# Fitting a Minibinder to a NodB Homology Domain

The surface covered by the binder was built mostly from loops and a helical stretch, mixing aromatic side chains with charged ones. It belonged to the target, a NodB homology domain-containing protein from Thermomonosporaceae.

Target sequence: MVRTTKYAIIGVGVLLAAGCSHAERHARTAGQHATLGRKAQATPSPAPPPARKIDCDRVKCVALTFDDGPGPYTARLLDTLKKDGVRATFFMLGENVGAHRDVVRRMALEGQEVANHSWSHPDLTTLSTAEVRSQIQRTQKVIKDASGMAPTLVRPPYGSTNKRVGHAVGMPLILWSVDTLDWRYRNVTRDTRVGIKDPEAGGIVLFHDIHKPSVDSIPKVVEGLKKRGFTFVTVSELFGGERLTGGQTYTERVTKPAQVNANPPPSGSPAGSPAGPTPGSTAPGSTAPASPAPTSPGPVSPGPVGPSPASSAG

Starting binder sequence: MKLFSELSEEEKKEMVKEIDKFFEEFLKEFLKNKGFKKYNLTSLFRKAFVKKFGQEYFDNWYYNL

Structure prediction before any mutation:
Amino acid sequence: MVRTTKYAIIGVGVLLAAGCSHAERHARTAGQHATLGRKAQATPSPAPPPARKIDCDRVKCVALTFDDGPGPYTARLLDTLKKDGVRATFFMLGENVGAHRDVVRRMALEGQEVANHSWSHPDLTTLSTAEVRSQIQRTQKVIKDASGMAPTLVRPPYGSTNKRVGHAVGMPLILWSVDTLDWRYRNVTRDTRVGIKDPEAGGIVLFHDIHKPSVDSIPKVVEGLKKRGFTFVTVSELFGGERLTGGQTYTERVTKPAQVNANPPPSGSPAGSPAGPTPGSTAPGSTAPASPAPTSPGPVSPGPVGPSPASSAG
Amino acid sequence: MKLFSELSEEEKKEMVKEIDKFFEEFLKEFLKNKGFKKYNLTSLFRKAFVKKFGQEYFDNWYYNL
């Protein structure tokens, strides 16, 4: 006569008071092994989730990004992102990884992008080419060792870069389109307001997860941006389907502008180029002085020339 | 000059006011320059701060504020 699993446990418990301890161990071991062994040992899943294919030309994408971590608040930030089903990108200092290896592993396993912010946060434009390479490669190693994933993106400390630095780095350099100034004001309300109001489609938002107010702002930032119709992506997902050039800088994904009357663009033109190098691809310490040269020598020459238009008027 | 982390709590309050004033003056000048992009703000402020206070002071202040 076949009896239910629950009945076998009850039958053992009724049989003997002294044998109850023995029969209870046996029935409990058998019952727990059958039930708990299958349920309690259901899967650790050590692999990162697959990369998503998100068309950021069709949906409003935003990339939340966090510099200078991991730190004391990073685990709580990951809890928030997991709860809300949000992916973001972490530009980490190599020197901080060793004390937080478990957190860096969590980033990868939970679908966050791990990225490189140098080893010790120097202005890379002040370093030799060999020192730039050392800063990047040491950080590549410790992030890969902790997370199982080698970063493919670098954010230069202070956004400071030039052609030599970009070449030495050899990976895409990621700046931002929204600076929260969270590191400056250290204010949850301000970080929240800027994080909700300033992003536009294809935007990259700069936060620093080493600051408690920055981390504390994220639940409301996510809620507010969801109400604005944004999809949260990693920086790599933001640029999906575009080819990024190593050593070039990127501040945002350039998306197709909405038409004034919301009509689709005329067909027959290929959609625009990938997000090109930004003004920041020039030495960031010098991009500020680059007011456009008021004079452009090339195109003006021919107009005022006499009867010989072919003369090179420089 | 004492690092920010070496200041008393009252001295820190006064230094924060000084740095706040320095930032607001910097921001005012930054916004006058039409050639600057939003992502330049942090880099240019750091350079101005380092010129006035030095790199070691910037790093100490930044991580201890």

The 65-residue binder had three helices. Helix 1 lay against target R184 and Y185, helix 2 covered target Y158, W176 and W183, and helix 3 reached target D68, W183 and R186. Every structure and binding effect described here was computed, not measured. Each design was made from the current lead, the best binder up to that point.

## 1. K37F/T42D

The predicted effect of K37F/T42D was negative. Binder T42 had hydrogen-bonded to target D179 and W183, while loop residue K37 only grazed target P279. The variant could not be placed reliably, but an aspartate beside D179 may have introduced charge repulsion.

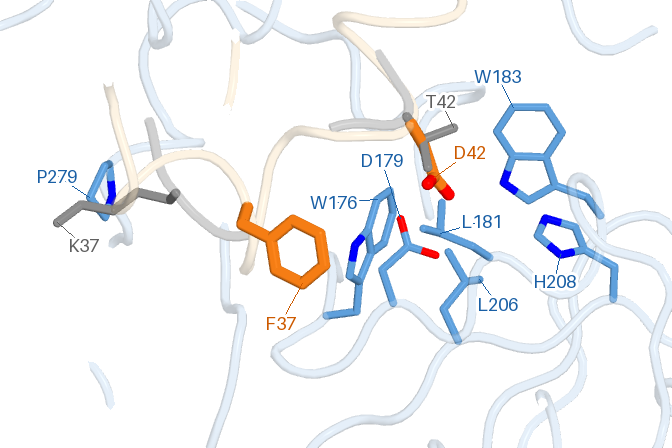
K37F/T42D overlaid on the earlier pose near target D179, W183 and P279, with old side chains gray, new ones orange and target residues blue. In every panel, a dashed line is a polar contact in that particular model; some don't hold up in repeat predictions, and the text doesn't count them.

## 2. F36H/Y63F

F36H/Y63F was predicted to be harmless but brought no gain and was not kept. Binder loop residue F36 had no stable contact, and Y63 only brushed target H121 and I210. Perhaps little was at stake, although the variant's placement was uncertain.

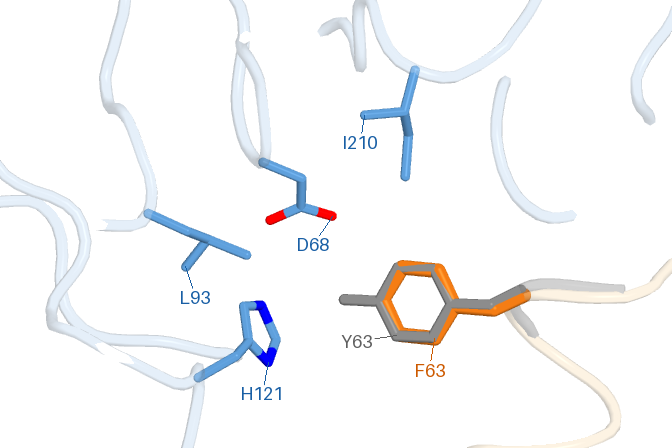
Y63F overlaid on the earlier pose near target H121 and I210.

## 3. I19L/E24F/L27I/R46Q

I19L/E24F/L27I/R46Q was predicted to diminish binding. The three helix 1 positions had only skimmed the target, whereas binder R46 formed a salt bridge with target D123 and leaned on Y158. Glutamine lacks that charge, but with four mutations and no dependable pose, the cause remained open.

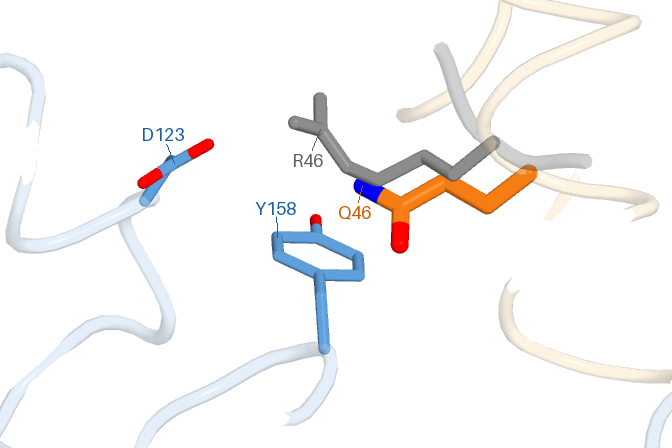
R46Q overlaid on the earlier pose near target D123 and Y158.

## 4. F23L/T42W

F23L/T42W came out behind in the prediction. Binder F23 had rested against target R184 and Y185, and T42 against target W183. No clear pose emerged; losing the ring at 23 or the hydroxyl at 42 could have contributed.

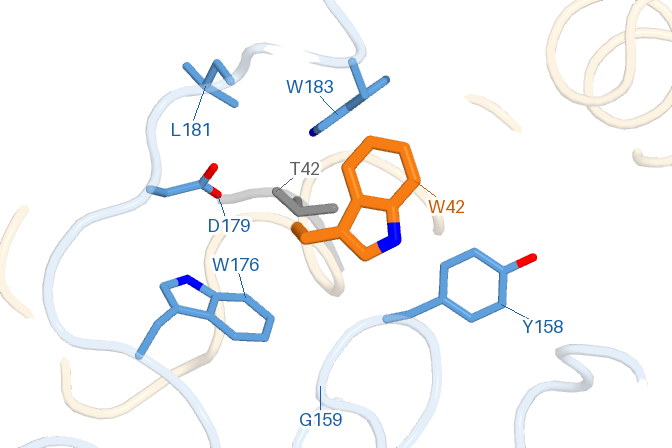
T42W overlaid on the earlier pose near target Y158, D179 and W183.

## 5. W61D/Y62Q

W61D/Y62Q was predicted to be harmful. Both helix 3 rings had pressed against target W183, and binder Y62 also hydrogen-bonded to target D68. Smaller polar side chains probably could not replace that packing, though the model was too uncertain to show it.

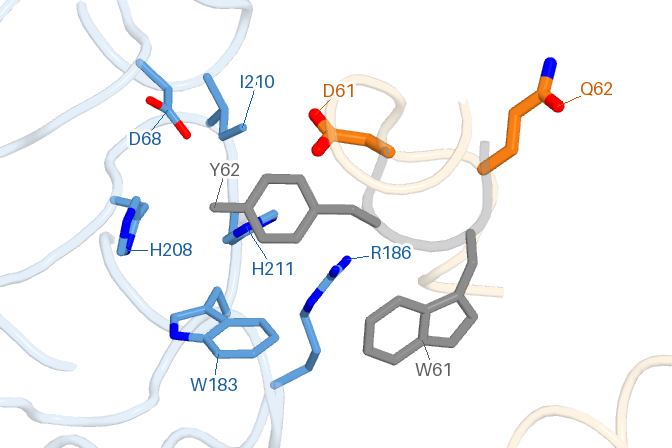
W61D/Y62Q overlaid on the earlier pose near target D68, W183 and R186.

## 6. K38P/Y63F

K38P/Y63F was predicted to boost binding and became the current lead. Binder F63 settled against target H121, which tyrosine had only brushed. Binder P38, like lysine, lightly touched target W176, S177 and D179. In the shifted pose, binder T42 met target Y158 and binder R46 packed against target D123, while hydrogen bonds to target D179 and D68 disappeared.

Y63F had brought no gain alongside F36H, so proline may have helped by stiffening the start of helix 2, but neither mutation was tested alone.

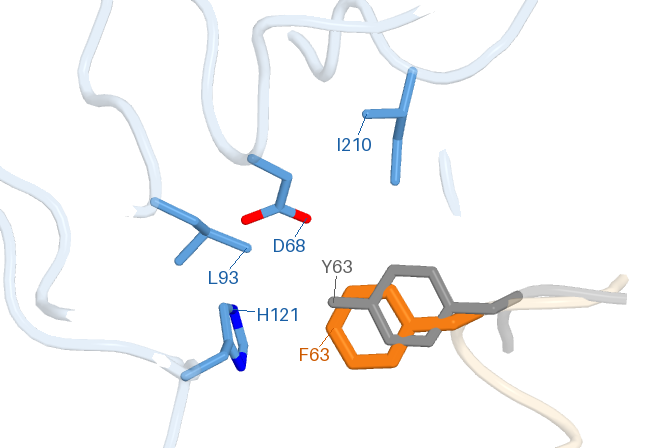
Y63F beside target D68, H121 and I210.

## 7. F23D/F45H

For F23D/F45H, the predicted effect was negative. Binder F23 had covered target R184 and Y185, and binder F45 had met target W183. Polar replacements plausibly weakened this nonpolar packing, although no trustworthy pose was obtained.

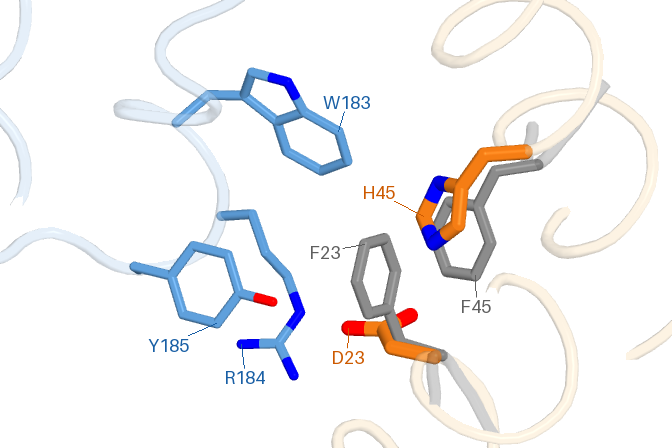
F23D/F45H overlaid on the earlier pose near target W183, R184 and Y185.

## 8. T42Y/F63Y

T42Y/F63Y was predicted to be tolerated, without displacing the current lead. In a different pose, binder Y42 reached target W176 and W183 as well as Y158, while binder Y63 retained only slight contact with target H121. Gain and loss may have cancelled.

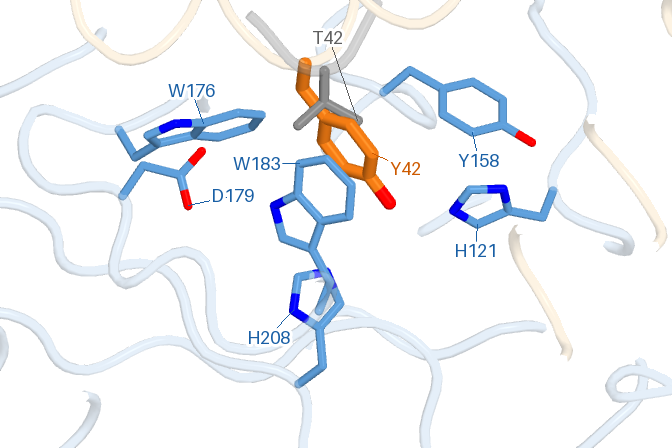
T42Y among target Y158, W176 and W183.

## 9. D20E/Y39I

D20E/Y39I was predicted to be severely damaging. Binder D20 had formed a salt bridge with target R184, and binder Y39 had nestled against target L175, W176 and T251. Glutamate keeps the charge but lengthens its reach, and isoleucine lacks a broad ring. Either could explain the loss; the pose was unresolved.

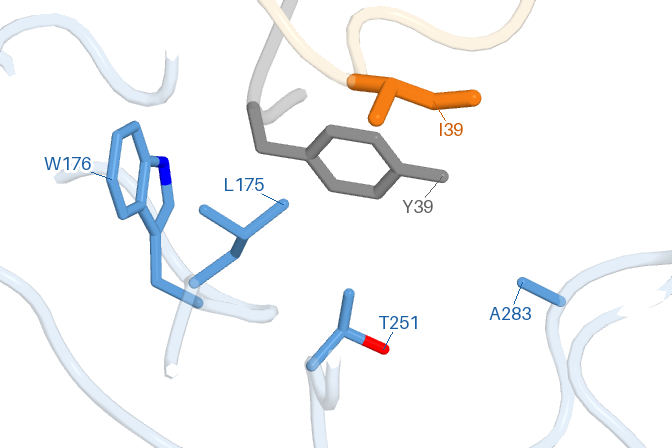
Y39I overlaid on the earlier pose near target L175, W176 and T251.

## 10. K37M/Y39I/T42M/R46L

K37M/Y39I/T42M/R46L came out behind in the prediction. The binder sat differently, with position 37 still free of stable contacts. Its M42 gained target W183, but its I39 lost target T251, and its L46 kept target Y158 without the D123 salt bridge. The losses apparently outweighed the added packing.

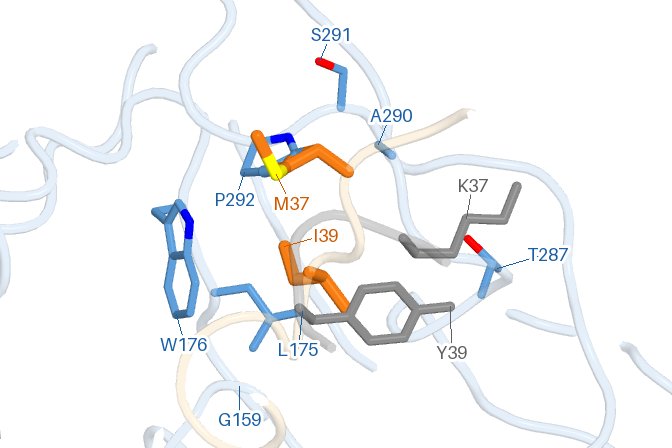
K37M/Y39I near target L175 and W176, with the old binder overlaid on the new pose.

## 11. F23M/L41A/R46D/F63L

The predicted effect of F23M/L41A/R46D/F63L was strongly negative. The mutations removed two interface rings, shortened the side chain against target L181, and put a negative charge where arginine had paired with target D123. Without a reliable pose, these possible costs could not be separated.

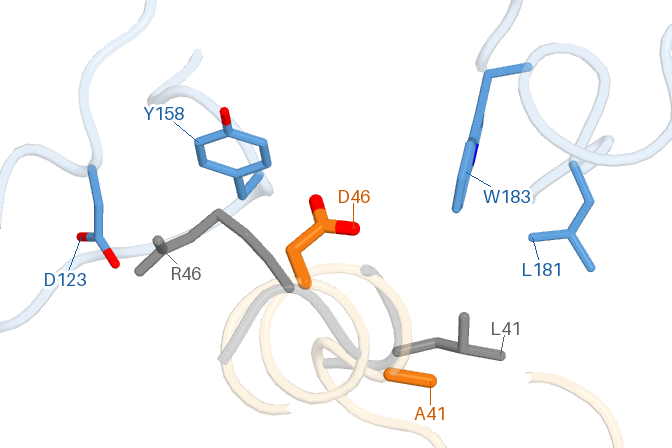
L41A/R46D overlaid on the earlier pose near target D123, Y158 and L181.

## 12. K37V/F63L

K37V/F63L was predicted to diminish binding sharply. Binder K37 had no lasting contact, whereas F63 lay against target H121. Leucine may have matched histidine's flat ring poorly, but the placement was uncertain, and valine could also have disturbed the binder's loop.

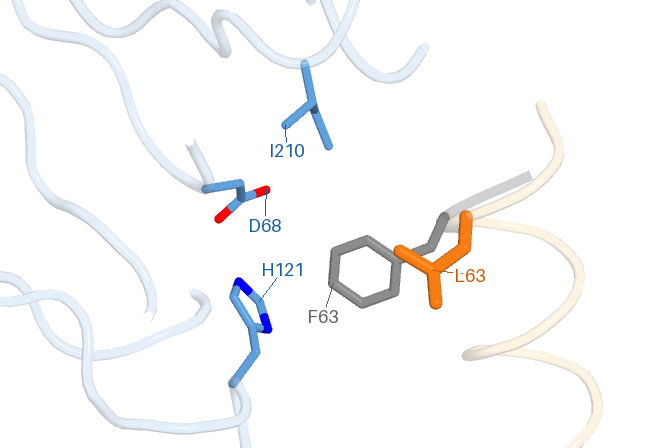
F63L overlaid on the earlier pose near target D68, H121 and I210.

## 13. Y39L/T42I/D59I/F63H

Y39L/T42I/D59I/F63H came out far behind in the prediction. Binder D59 had only grazed target Y158, but binder Y39, T42 and F63 had supplied packing against target W176, Y158 and H121, respectively. Altering all three may have been too disruptive; no convincing pose remained.

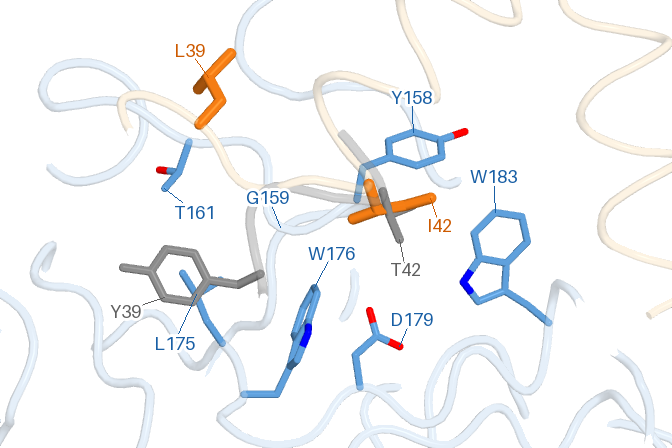
Y39L/T42I overlaid on the earlier pose near target Y158, L175 and W176.

## 14. E24D/N33K/K37F/R46H

E24D/N33K/K37F/R46H was predicted to be advantageous and became the current lead. In a new pose, binder position 24 exchanged a hydrogen bond to target Y185 for a salt bridge with target R184. Binder H46 stayed against target Y158 but gave up D123, showing that this bridge was dispensable here. Binder loop residues K33 and F37 made no stable contacts. The new charge pair may have helped, though no mutation was isolated.

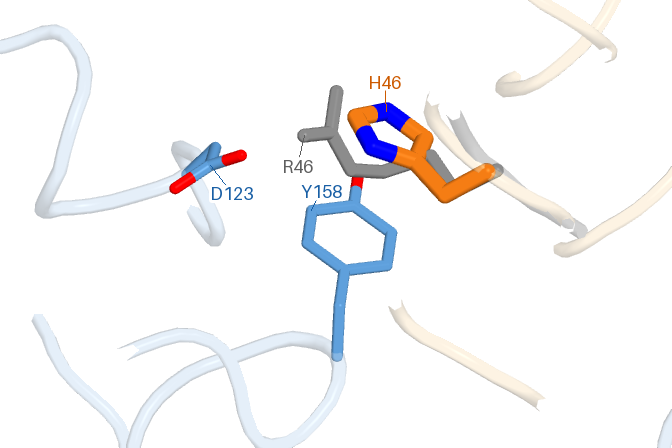
R46H near target D123 and Y158, with the old binder overlaid on the new pose.

## 15. I19M/W61Y

I19M/W61Y came out far ahead in the prediction and became the current lead. Binder Y61 preserved the packing against target W183 and R184 and the backbone hydrogen bond to R186, while adding a hydrogen bond to R184. As the pose shifted, binder Y62 gained target H121 and binder T42 lost target W183. The added bond offered a plausible explanation, but binder M19, despite lacking stable target contacts, might have contributed through internal packing.

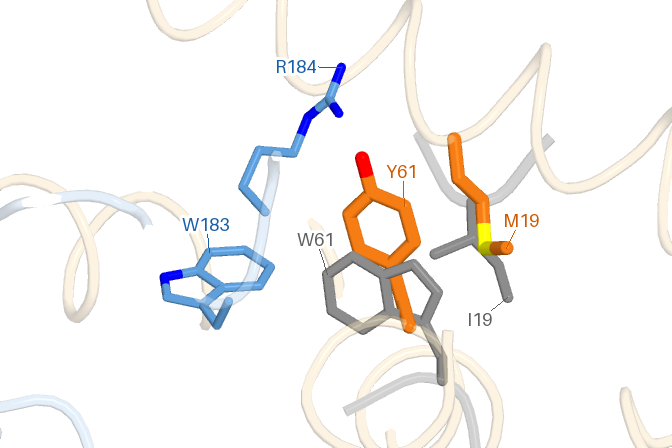
I19M/W61Y with target W183 and R184.

## 16. F23M/N64E

F23M/N64E was predicted to be very harmful. Binder M23 kept target W183 and R184 but lost L181, while position 64 still only brushed target R186. The pose shifted, costing binder D20 its packing against target R184, and binder P38 its hold on target W176 and S177. Flexible methionine may have braced the interface less well than a rigid ring, though glutamate could have shared the blame.

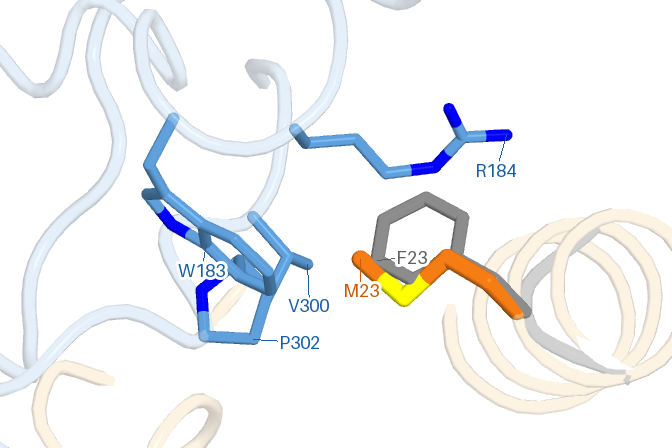
F23M near target W183 and R184, with the old binder overlaid on the new pose.

## What this target wants from a binder

Design 15 was the best overall, with predicted binding far ahead of the start. It carried I19M/E24D/N33K/K37F/K38P/R46H/W61Y/Y63F.

Final sequence: MKLFSELSEEEKKEMVKEMDKFFDEFLKEFLKKKGFFPYNLTSLFHKAFVKKFGQEYFDNYYFNL

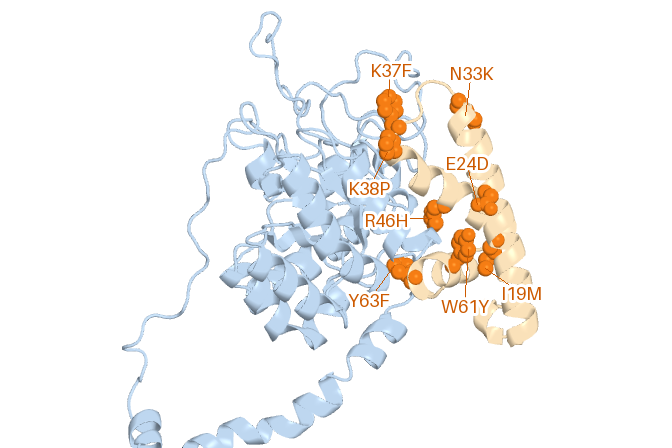
The final complex, with the target pale blue, the binder pale orange and side chains changed from the start as orange spheres.

The predictions favored aromatic binder residues around target W183, namely F23, F45, Y61 and Y62, with acidic D20 and D24 pairing with target R184. Tyrosine suited binder positions 61 and 62, combining packing with hydrogen bonds to target R184 and H208. Binder F63 covered target D68, H121 and I210.

Along helix 2, they favored P38 and aromatic Y39 beside target W176, and nonpolar L41 against target L181. Binder T42, S43 and H46 surrounded target Y158, joined by Q55 and F58 from helix 3.

Because mutations always came in groups, the cautions remained inferences. The predictions favored keeping the rings at binder positions 23, 39, 45, 61 and 62, and avoiding aspartate at 42 or 46 and leucine or histidine at 63.